A nanobody against a bacterial pyridoxamine 5'-phosphate oxidase N-terminal domain-containing protein

Target sequence: MTDESWRGKVGALDDEAIEAFLEEPQIARLACLDLEGWPYAVPMWHEWREGAFWLVARQKSAWARFLQNDERCALTIDESGAQRKVTGQFRAVIVEEPNVGGAWVPVAERMSVRYLGENGVKYLEPTLDKPRWLIRLDPVKMQTWQGNDWAGRYK

Starting nanobody, numbered sequentially along the chain: EVQLVESGGGLVRAGGSLRLSCAASLRTSDFNRALLGWFRQDPGKEREFVAAIVGSEGLTSYPDSVKGRFTISKDNARNAVYLQMNNLKPEDTAVYYCAVSRQSPNRAETVDYWGQGTQVTVSS

A model of the two together, with the target as the first chain:
């Protein structure tokens, strides 16, 4: 049993369903603040692990620098089929600035398998010499929802 | 207010081993998420990154100078961080500091809390 108080409204998803959904290779959409304070939105891979989202960024990714400047961000994950969705507000923690061979490697390896399948590491391996950030998003507030009630809200 | 207390330093011959311990005065939930690390310092020099560990899973990072010889680990239940140092060399002689960082645990500039340090001396 977790002591997490960050859980928001729980629609149709219980804890087991949330964990199962976040294990699927759905694209996350990060919203962060650029250096001038404008919202910046970008799609990415994610790993939900130990009650946080983990993100790996290429060295030149603008959004990693934006999160380094202002830790406040939002992230949403959805699907069109079963209409499951997770959305939330987070504080970003720079776990590692760009480096080669650091703590981001096992995260990237798991993500490559999850998003690309059993052979995903083959696509990652030739790029391991390119520096990457490791960023953790700590929840402030999260909400989950599933169902056709979404369509009713707009009618 | 985080207090960090190192122990386990001492004198050892080249090729030997030591295990450093650090007790942290964090709540267990804070410890589980903390960015924990070890640094070392020669007299008159800046503190040098040695090892970091992040998360309950224990994701680790090391500079090339110690990779393969040093292992950082943690005991989440005891709020303790360890540094196992094997195949020690005279150049590993330094004061070793436990650290808690707000981010980027490989940088001294982002360390929020330091321990008092423990001396490691490696004789040839």
């Amino acid at each position: 049993m977790t002591d997490e108080s960050w859980r928001g409204k729980v629609g149709a998803l219980d804890d087991e369903a949330i964990e199962a959904f976040l294990e699927e290779p759905q694209i996350a959409r990060l919203a962060c603040l650029d250096l001038e304070g404008w919202p910046y939105a970008v799609p990415m891979w994610h790993e939900w692990r130990e009650g946080a989202f983990w993100l790996v960024a290429r060295q030149k990714s603008a959004w990693a620098r934006f999160l380094q400047n202002d830790e406040r961000c939002a992230l949403t994950i959805d699907e069109s089929g079963a209409q499951r969705k997770v959305t939330g507000q987070f504080r970003a923690v720079i776990v590692e600035e760009p480096n080669v061979g650091g703590a981001w490697v096992p995260v990237a390896e798991r993500m490559s398998v999850r998003y690309l399948g059993e052979n995903g590491v083959k696509y990652l391996e030739p790029t391991l010499d390119k520096p990457r950030w490791l960023i953790r998003l700590d929840p402030v507030k999260m909400q989950t929802w599933q169902g056709n009630d979404w369509a009713g809200r707009y009618k | 207010e985080v207090q960090l207390v190192e122990s386990g330093g001492g004198l050892v011959r080249a090729g030997g081993s030591l295990r450093l311990s650090c007790a942290a005065s964090l709540r267990t939930s804070d410890f589980n998420r903390a960015l924990l690390g070890w640094f070392r310092q020669d007299p008159g020099k800046e503190r040098e990154f040695v090892a970091a560990i992040v998360g309950s899973e224990g994701l680790t990072s090391y500079p090339d100078s110690v990779k393969g010889r040093f292992t950082i680990s943690k005991d989440n239940a005891r709020n303790a961080v360890y540094l196992q140092m094997n195949n020690l060399k005279p150049e590993d002689t330094a004061v070793y500091y436990c650290a808690v960082s707000r981010q980027s645990p490989n940088r001294a500039e982002t360390v929020d809390y330091w321990g008092q340090g423990t001396q490691v001396t490696v004789s040839s």

Every structure and binding outcome here came from computation rather than measurement.

The first step changed the binder's glutamate 57 to lysine and arginine 107 to serine. Glu57, in CDR2, had formed salt bridges with the target's Arg49 and Arg110, and Arg107, in CDR3, with the target's Glu97. With both changes in place, the binder was predicted to fall far short of the starting design. It found no reliable pose, plausibly because lysine faced like charges while serine gave up an ion pair.

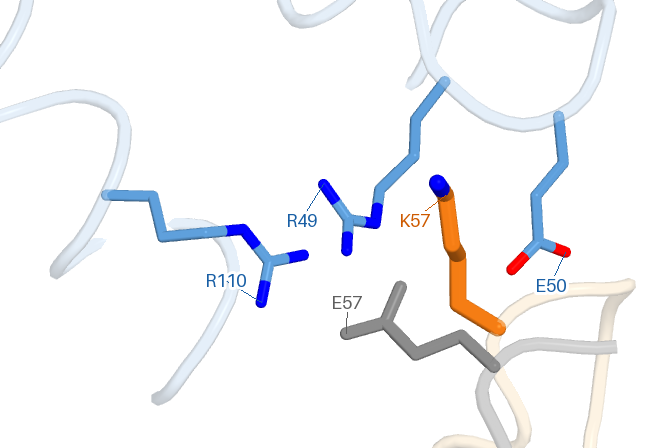
Glutamate 57 (gray) to lysine (orange), laid onto the earlier pose, with target Arg49, Glu50 and Arg110 in blue. Each close-up shows one of several predicted models, with close polar atoms joined by dashes; only those that persist from model to model count as bonds in the text.

Next came asparagine 106 to serine, at a CDR3 position with no steady hold on the target. This binder was a stronger predicted hit and became the best design so far. Serine made no lasting contact either, so the contacts did not explain the gain.

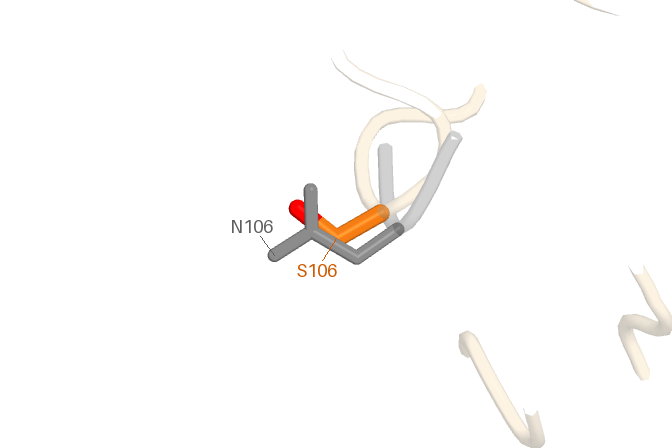
Asparagine 106 to serine, with no target residue close enough to draw.

In CDR1, leucine 35 to isoleucine altered a side chain resting on the target's Val93 and Val95. The variant's predicted affinity sank below that of the best design so far. Isoleucine reached only Val95, and the binder's Ser104 lost its hydrogen bond to target Glu97. Branching nearer the backbone probably fitted this hydrophobic patch less well.

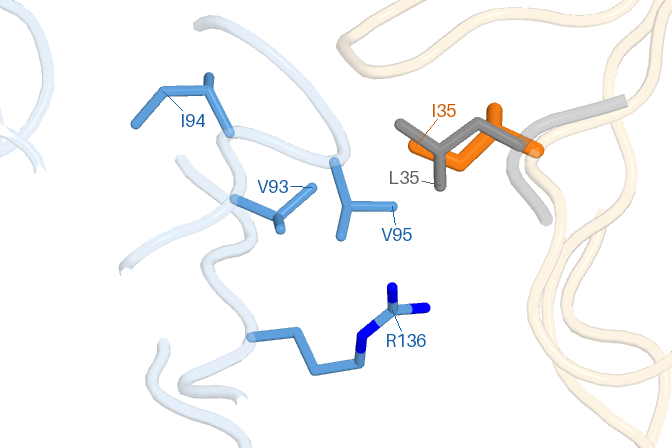
Leucine 35 to isoleucine, beside target Val93 and Val95.

The following step paired serine 61 to histidine, in CDR2, with arginine 107 to isoleucine. The serine had hydrogen-bonded to target Glu96, and the arginine had paired with target Glu97. With these in place, the binder appeared far weaker in the prediction. No dependable pose emerged, though losing both partners of the adjacent glutamates was a plausible cause.

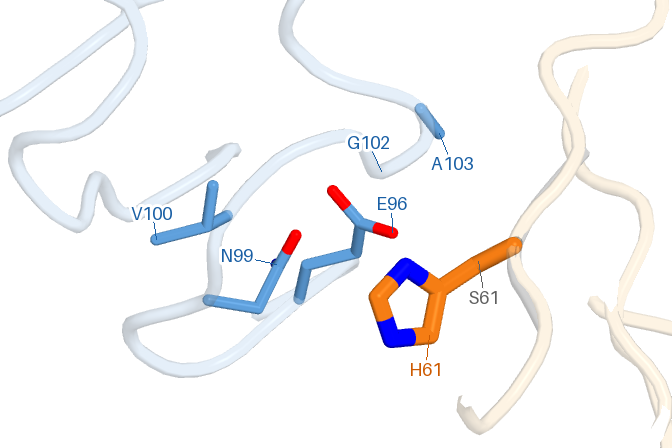
Serine 61 to histidine, laid onto the earlier pose near target Glu96 and Gly102.

Arginine 33 to glutamate came with serine 56 to alanine. Arg33, in CDR1, had formed a salt bridge with target Asp138 and hydrogen bonds to the backbone of target Glu50 and Gly51; Ser56, in CDR2, had held Glu50 through its own backbone. This binder was a far weaker computed hit and could not be placed confidently. A carboxylate facing Asp138 was the likelier culprit, although neither change was tested alone.

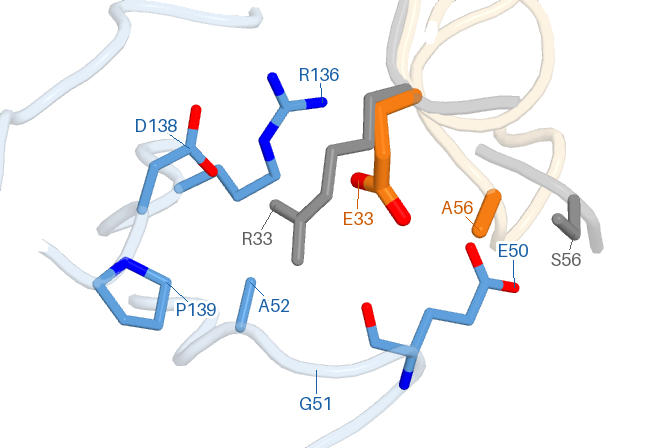
Arginine 33 to glutamate and serine 56 to alanine, laid onto the earlier pose near target Glu50, Gly51 and Asp138.

Proline 105 to leucine replaced a CDR3 residue that only grazed the target's Ile94 and Val95. Predicted affinity dropped far below that of the best design so far. Leucine merely brushed Val95, the backbone pairing with Ile94 passed from the binder's Ser104 to its Gln103, and Ser104 let go of target Glu97. The loop seemed to have slipped out of register.

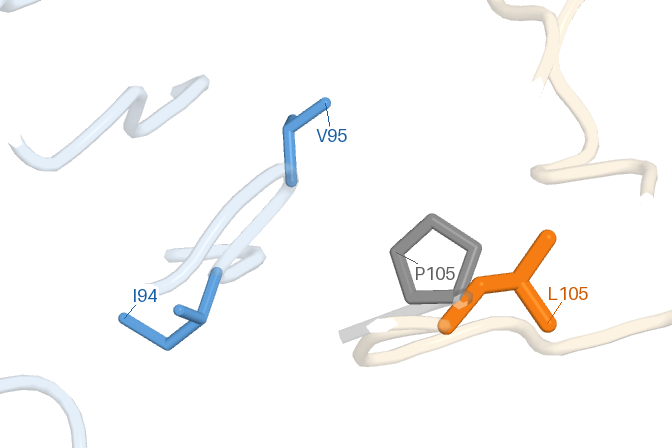
Proline 105 to leucine, beside target Ile94 and Val95.

Serine 56 to glutamate was then combined with leucine 59 to isoleucine. The serine had lain against target Glu50, the leucine against target Trp54 and Pro106. With this CDR2 pair in place, the binder was predicted to underperform by a wide margin. Its pose was uncertain; repulsion from Glu50 or a poorer hydrophobic fit could have contributed.

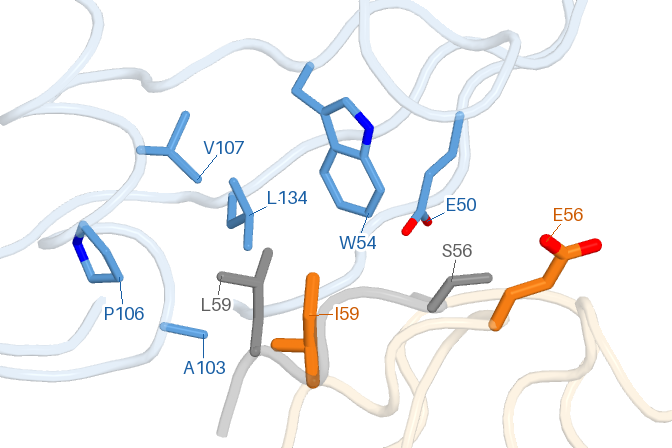
Leucine 59 to isoleucine and serine 56 to glutamate, with target Glu50, Trp54 and Pro106.

Leucine 59 to tyrosine revisited that hydrophobic contact, alongside serine 104 to isoleucine. Ser104 had paired backbones with target Ile94 and hydrogen-bonded to target Glu97. The result was a far weaker predicted hit, without a trustworthy pose. Tyrosine may have been too bulky, and isoleucine had no hydroxyl to offer Glu97.

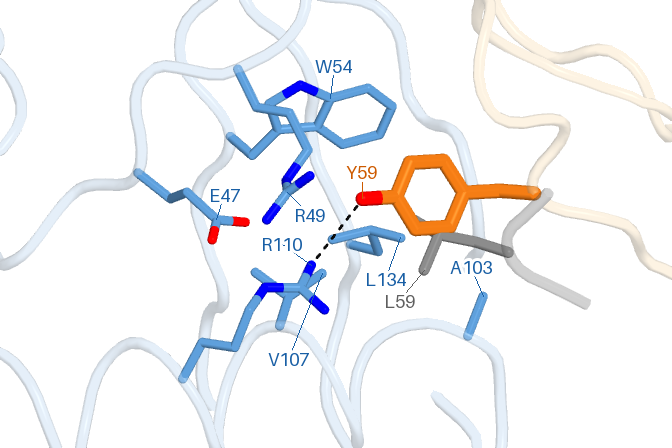
Leucine 59 to tyrosine, near target Trp54, Val107 and Arg110.

Serine 56 to lysine, at the contact with target Glu50, came with glutamate 109 to serine, at a CDR3 position lacking a steady partner. The variant's predicted affinity rose above that of the best design so far, and both changes were kept. Lys56 preserved the backbone hydrogen bond and packing with Glu50, while Ser109 stayed unengaged. No new salt bridge appeared, but a more positive binder may have suited this glutamate-rich site.

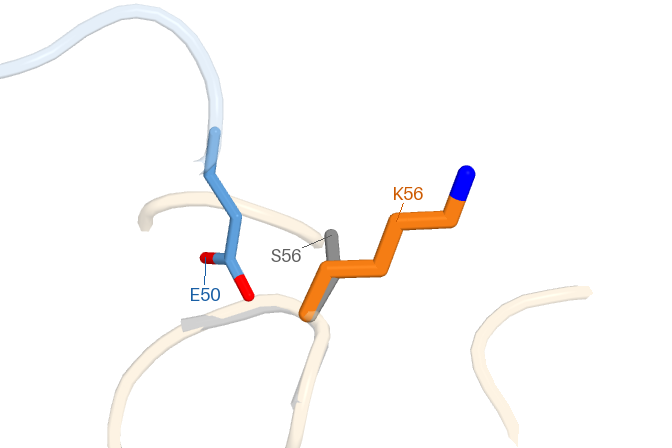
Serine 56 to lysine, beside target Glu50.

The next step changed valine 54 to tryptophan and lysine 56 to asparagine. The binder's Val54 had sat against the target's Trp54 and Val95, and Lys56 against its Glu50. With these in place, modelled binding was far poorer. No convincing pose formed, perhaps because an indole could not fit where valine had.

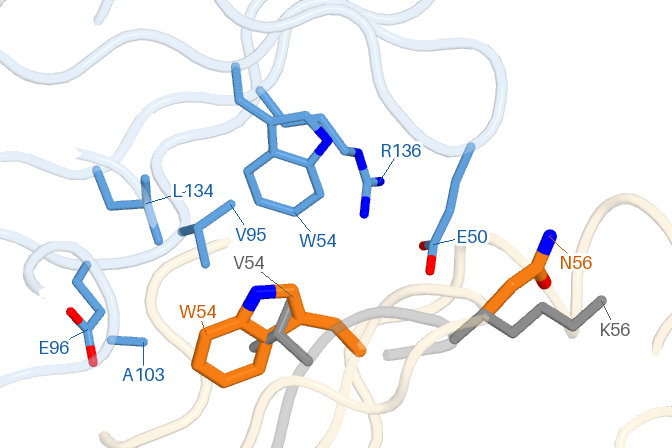
Valine 54 to tryptophan and lysine 56 to asparagine, with target Glu50, Trp54 and Val95.

Glutamine 103 to glycine removed a CDR3 side chain that had leaned on target Ile94. This binder was a weaker predicted hit than the best design so far. Glycine only skimmed target Val93 and Ile94, and although the binder's Leu35 gained contact with Val93, that apparently did not repay the lost packing.

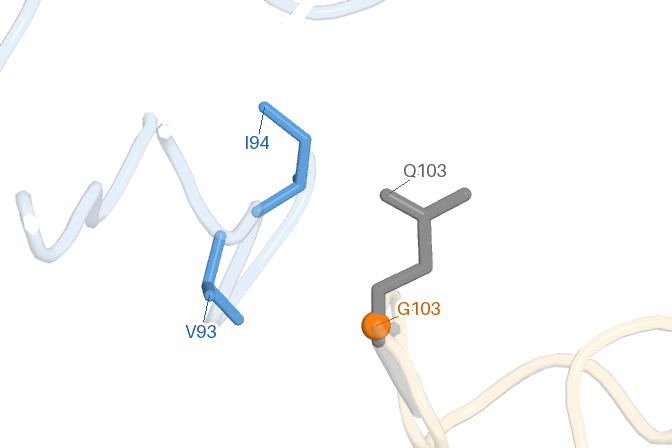
Glutamine 103 to glycine, beside target Val93 and Ile94.

Alanine 34 to tyrosine, at a CDR1 position without regular contact, accompanied arginine 107 to serine, at the salt bridge to target Glu97. Computed affinity fell steeply. Neither new residue engaged the target, and the binder's Gln103 and Ser104 lost, respectively, packing on target Ile94 and the hydrogen bond to Glu97. Arg107 probably helped anchor CDR3, though the tyrosine may have shared the blame.

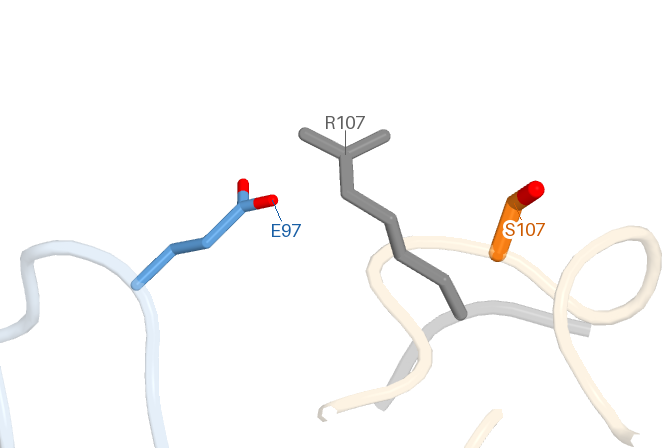
Arginine 107 to serine, beside target Glu97.

Glutamine 103 to glycine then returned with proline 105 to valine. The glutamine had rested on target Ile94, while the proline had scarcely reached Ile94 and Val95. With both in place, the binder was predicted to outbind the best design so far, and both were carried forward. Gly103 touched only lightly, but Val105 made a backbone hydrogen bond with target Val95, and the binder's Ser61 settled against target Gly102. Since glycine alone had hurt, valine earned the credit here. It offers the amide hydrogen that proline lacks, but so did leucine, so its preference for extended strands, or the nearby glycine, probably mattered too.

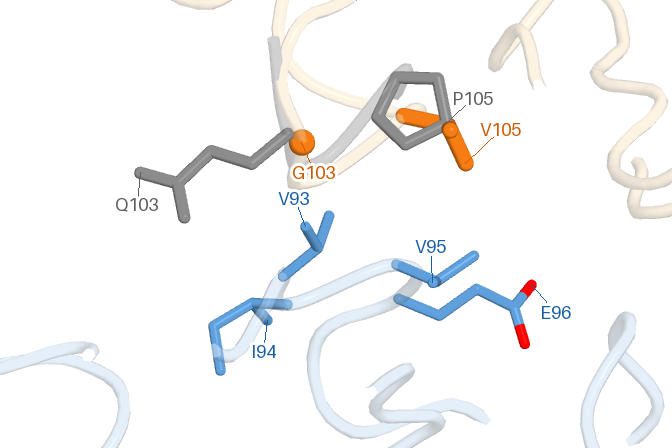
Glutamine 103 to glycine and proline 105 to valine, along target Val93 to Glu96.

Glutamate 57 to glutamine and serine 104 to isoleucine followed. The glutamate had bridged target Arg49 and Arg110; the serine had bonded to target Glu97 and the backbone of Ile94 and Val95. This binder was a far weaker predicted hit. Gln57 held the arginines by hydrogen bonds alone, and Ile104 kept the Ile94 bond but lost those to Val95 and Glu97. Added hydrophobic packing apparently could not replace the charge pairing and missing bonds.

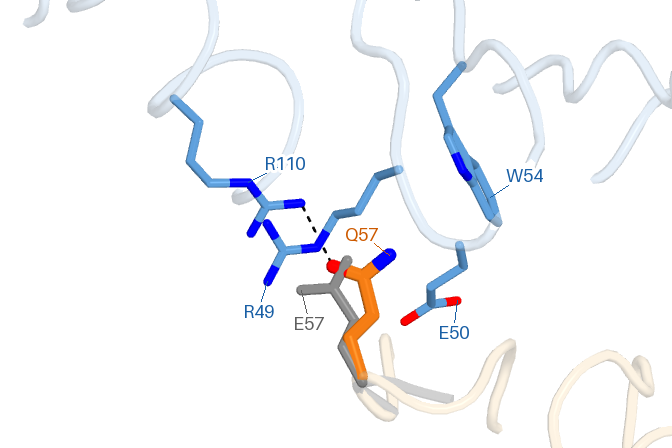
Glutamate 57 to glutamine, near target Arg49 and Arg110.

Glycine 55 to histidine came with serine 61 to threonine. The glycine had just brushed target Glu50, while the serine had bonded to target Glu96 and touched Gly102. Predicted affinity sank far below that of the best design so far. The pose was unresolved, so crowding by the larger CDR2 side chains remained only a guess.

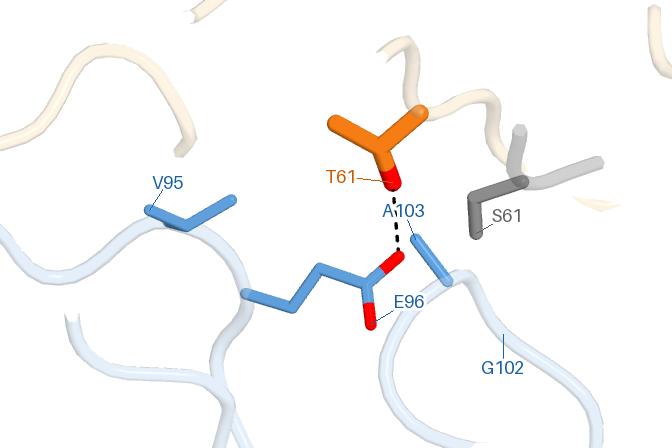
Serine 61 to threonine, near target Glu96 and Gly102.

Serine 61 to tyrosine altered that same partner of target Glu96 and Gly102 on its own. With tyrosine in place, the binder was predicted to underperform the best design so far. Tyr61 lay against the target's loop at Asn99, Gly101 and Gly102 but lacked the Glu96 hydrogen bond, which was probably worth more.

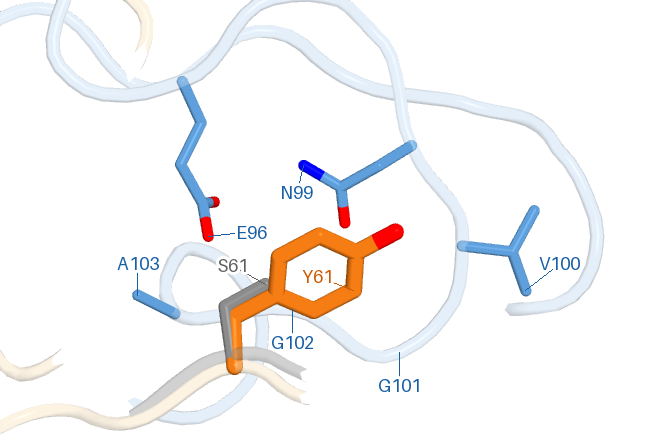
Serine 61 to tyrosine, with target Glu96, Asn99, Gly101 and Gly102.

The best design overall carried Lys56, Gly103, Val105, Ser106 and Ser109, and was predicted to bind far better than the start, with a confidently modelled interface.

Final sequence: EVQLVESGGGLVRAGGSLRLSCAASLRTSDFNRALLGWFRQDPGKEREFVAAIVGKEGLTSYPDSVKGRFTISKDNARNAVYLQMNNLKPEDTAVYYCAVSRGSVSRASTVDYWGQGTQVTVSS

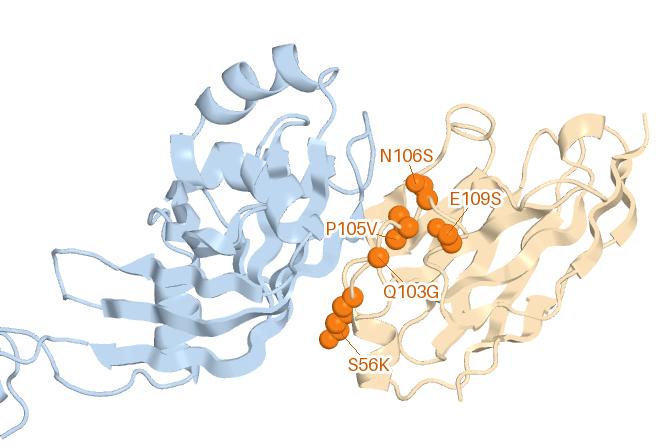
The final complex, with the target pale blue, the binder pale orange and the changed side chains as orange spheres.

The predictions favored a binder that met this target's charges: Arg33 opposite target Asp138, Glu57 against target Arg49 and Arg110, and Arg107 opposite target Glu97. Every variant lacking one fared far worse, though each carried another change. They also favored a CDR3 whose Ser104 and Val105 paired with the target strand at Ile94 and Val95, modest aliphatic side chains at binder positions 35, 54 and 59, and a small serine at 61 for target Glu96. Lys56 with Ser109 helped as a pair. The things to avoid appeared to be lost salt bridges, isoleucine at 35, leucine at 105 with Gln103 retained, bulky rings in CDR2, and hydrogen bonds traded for extra packing.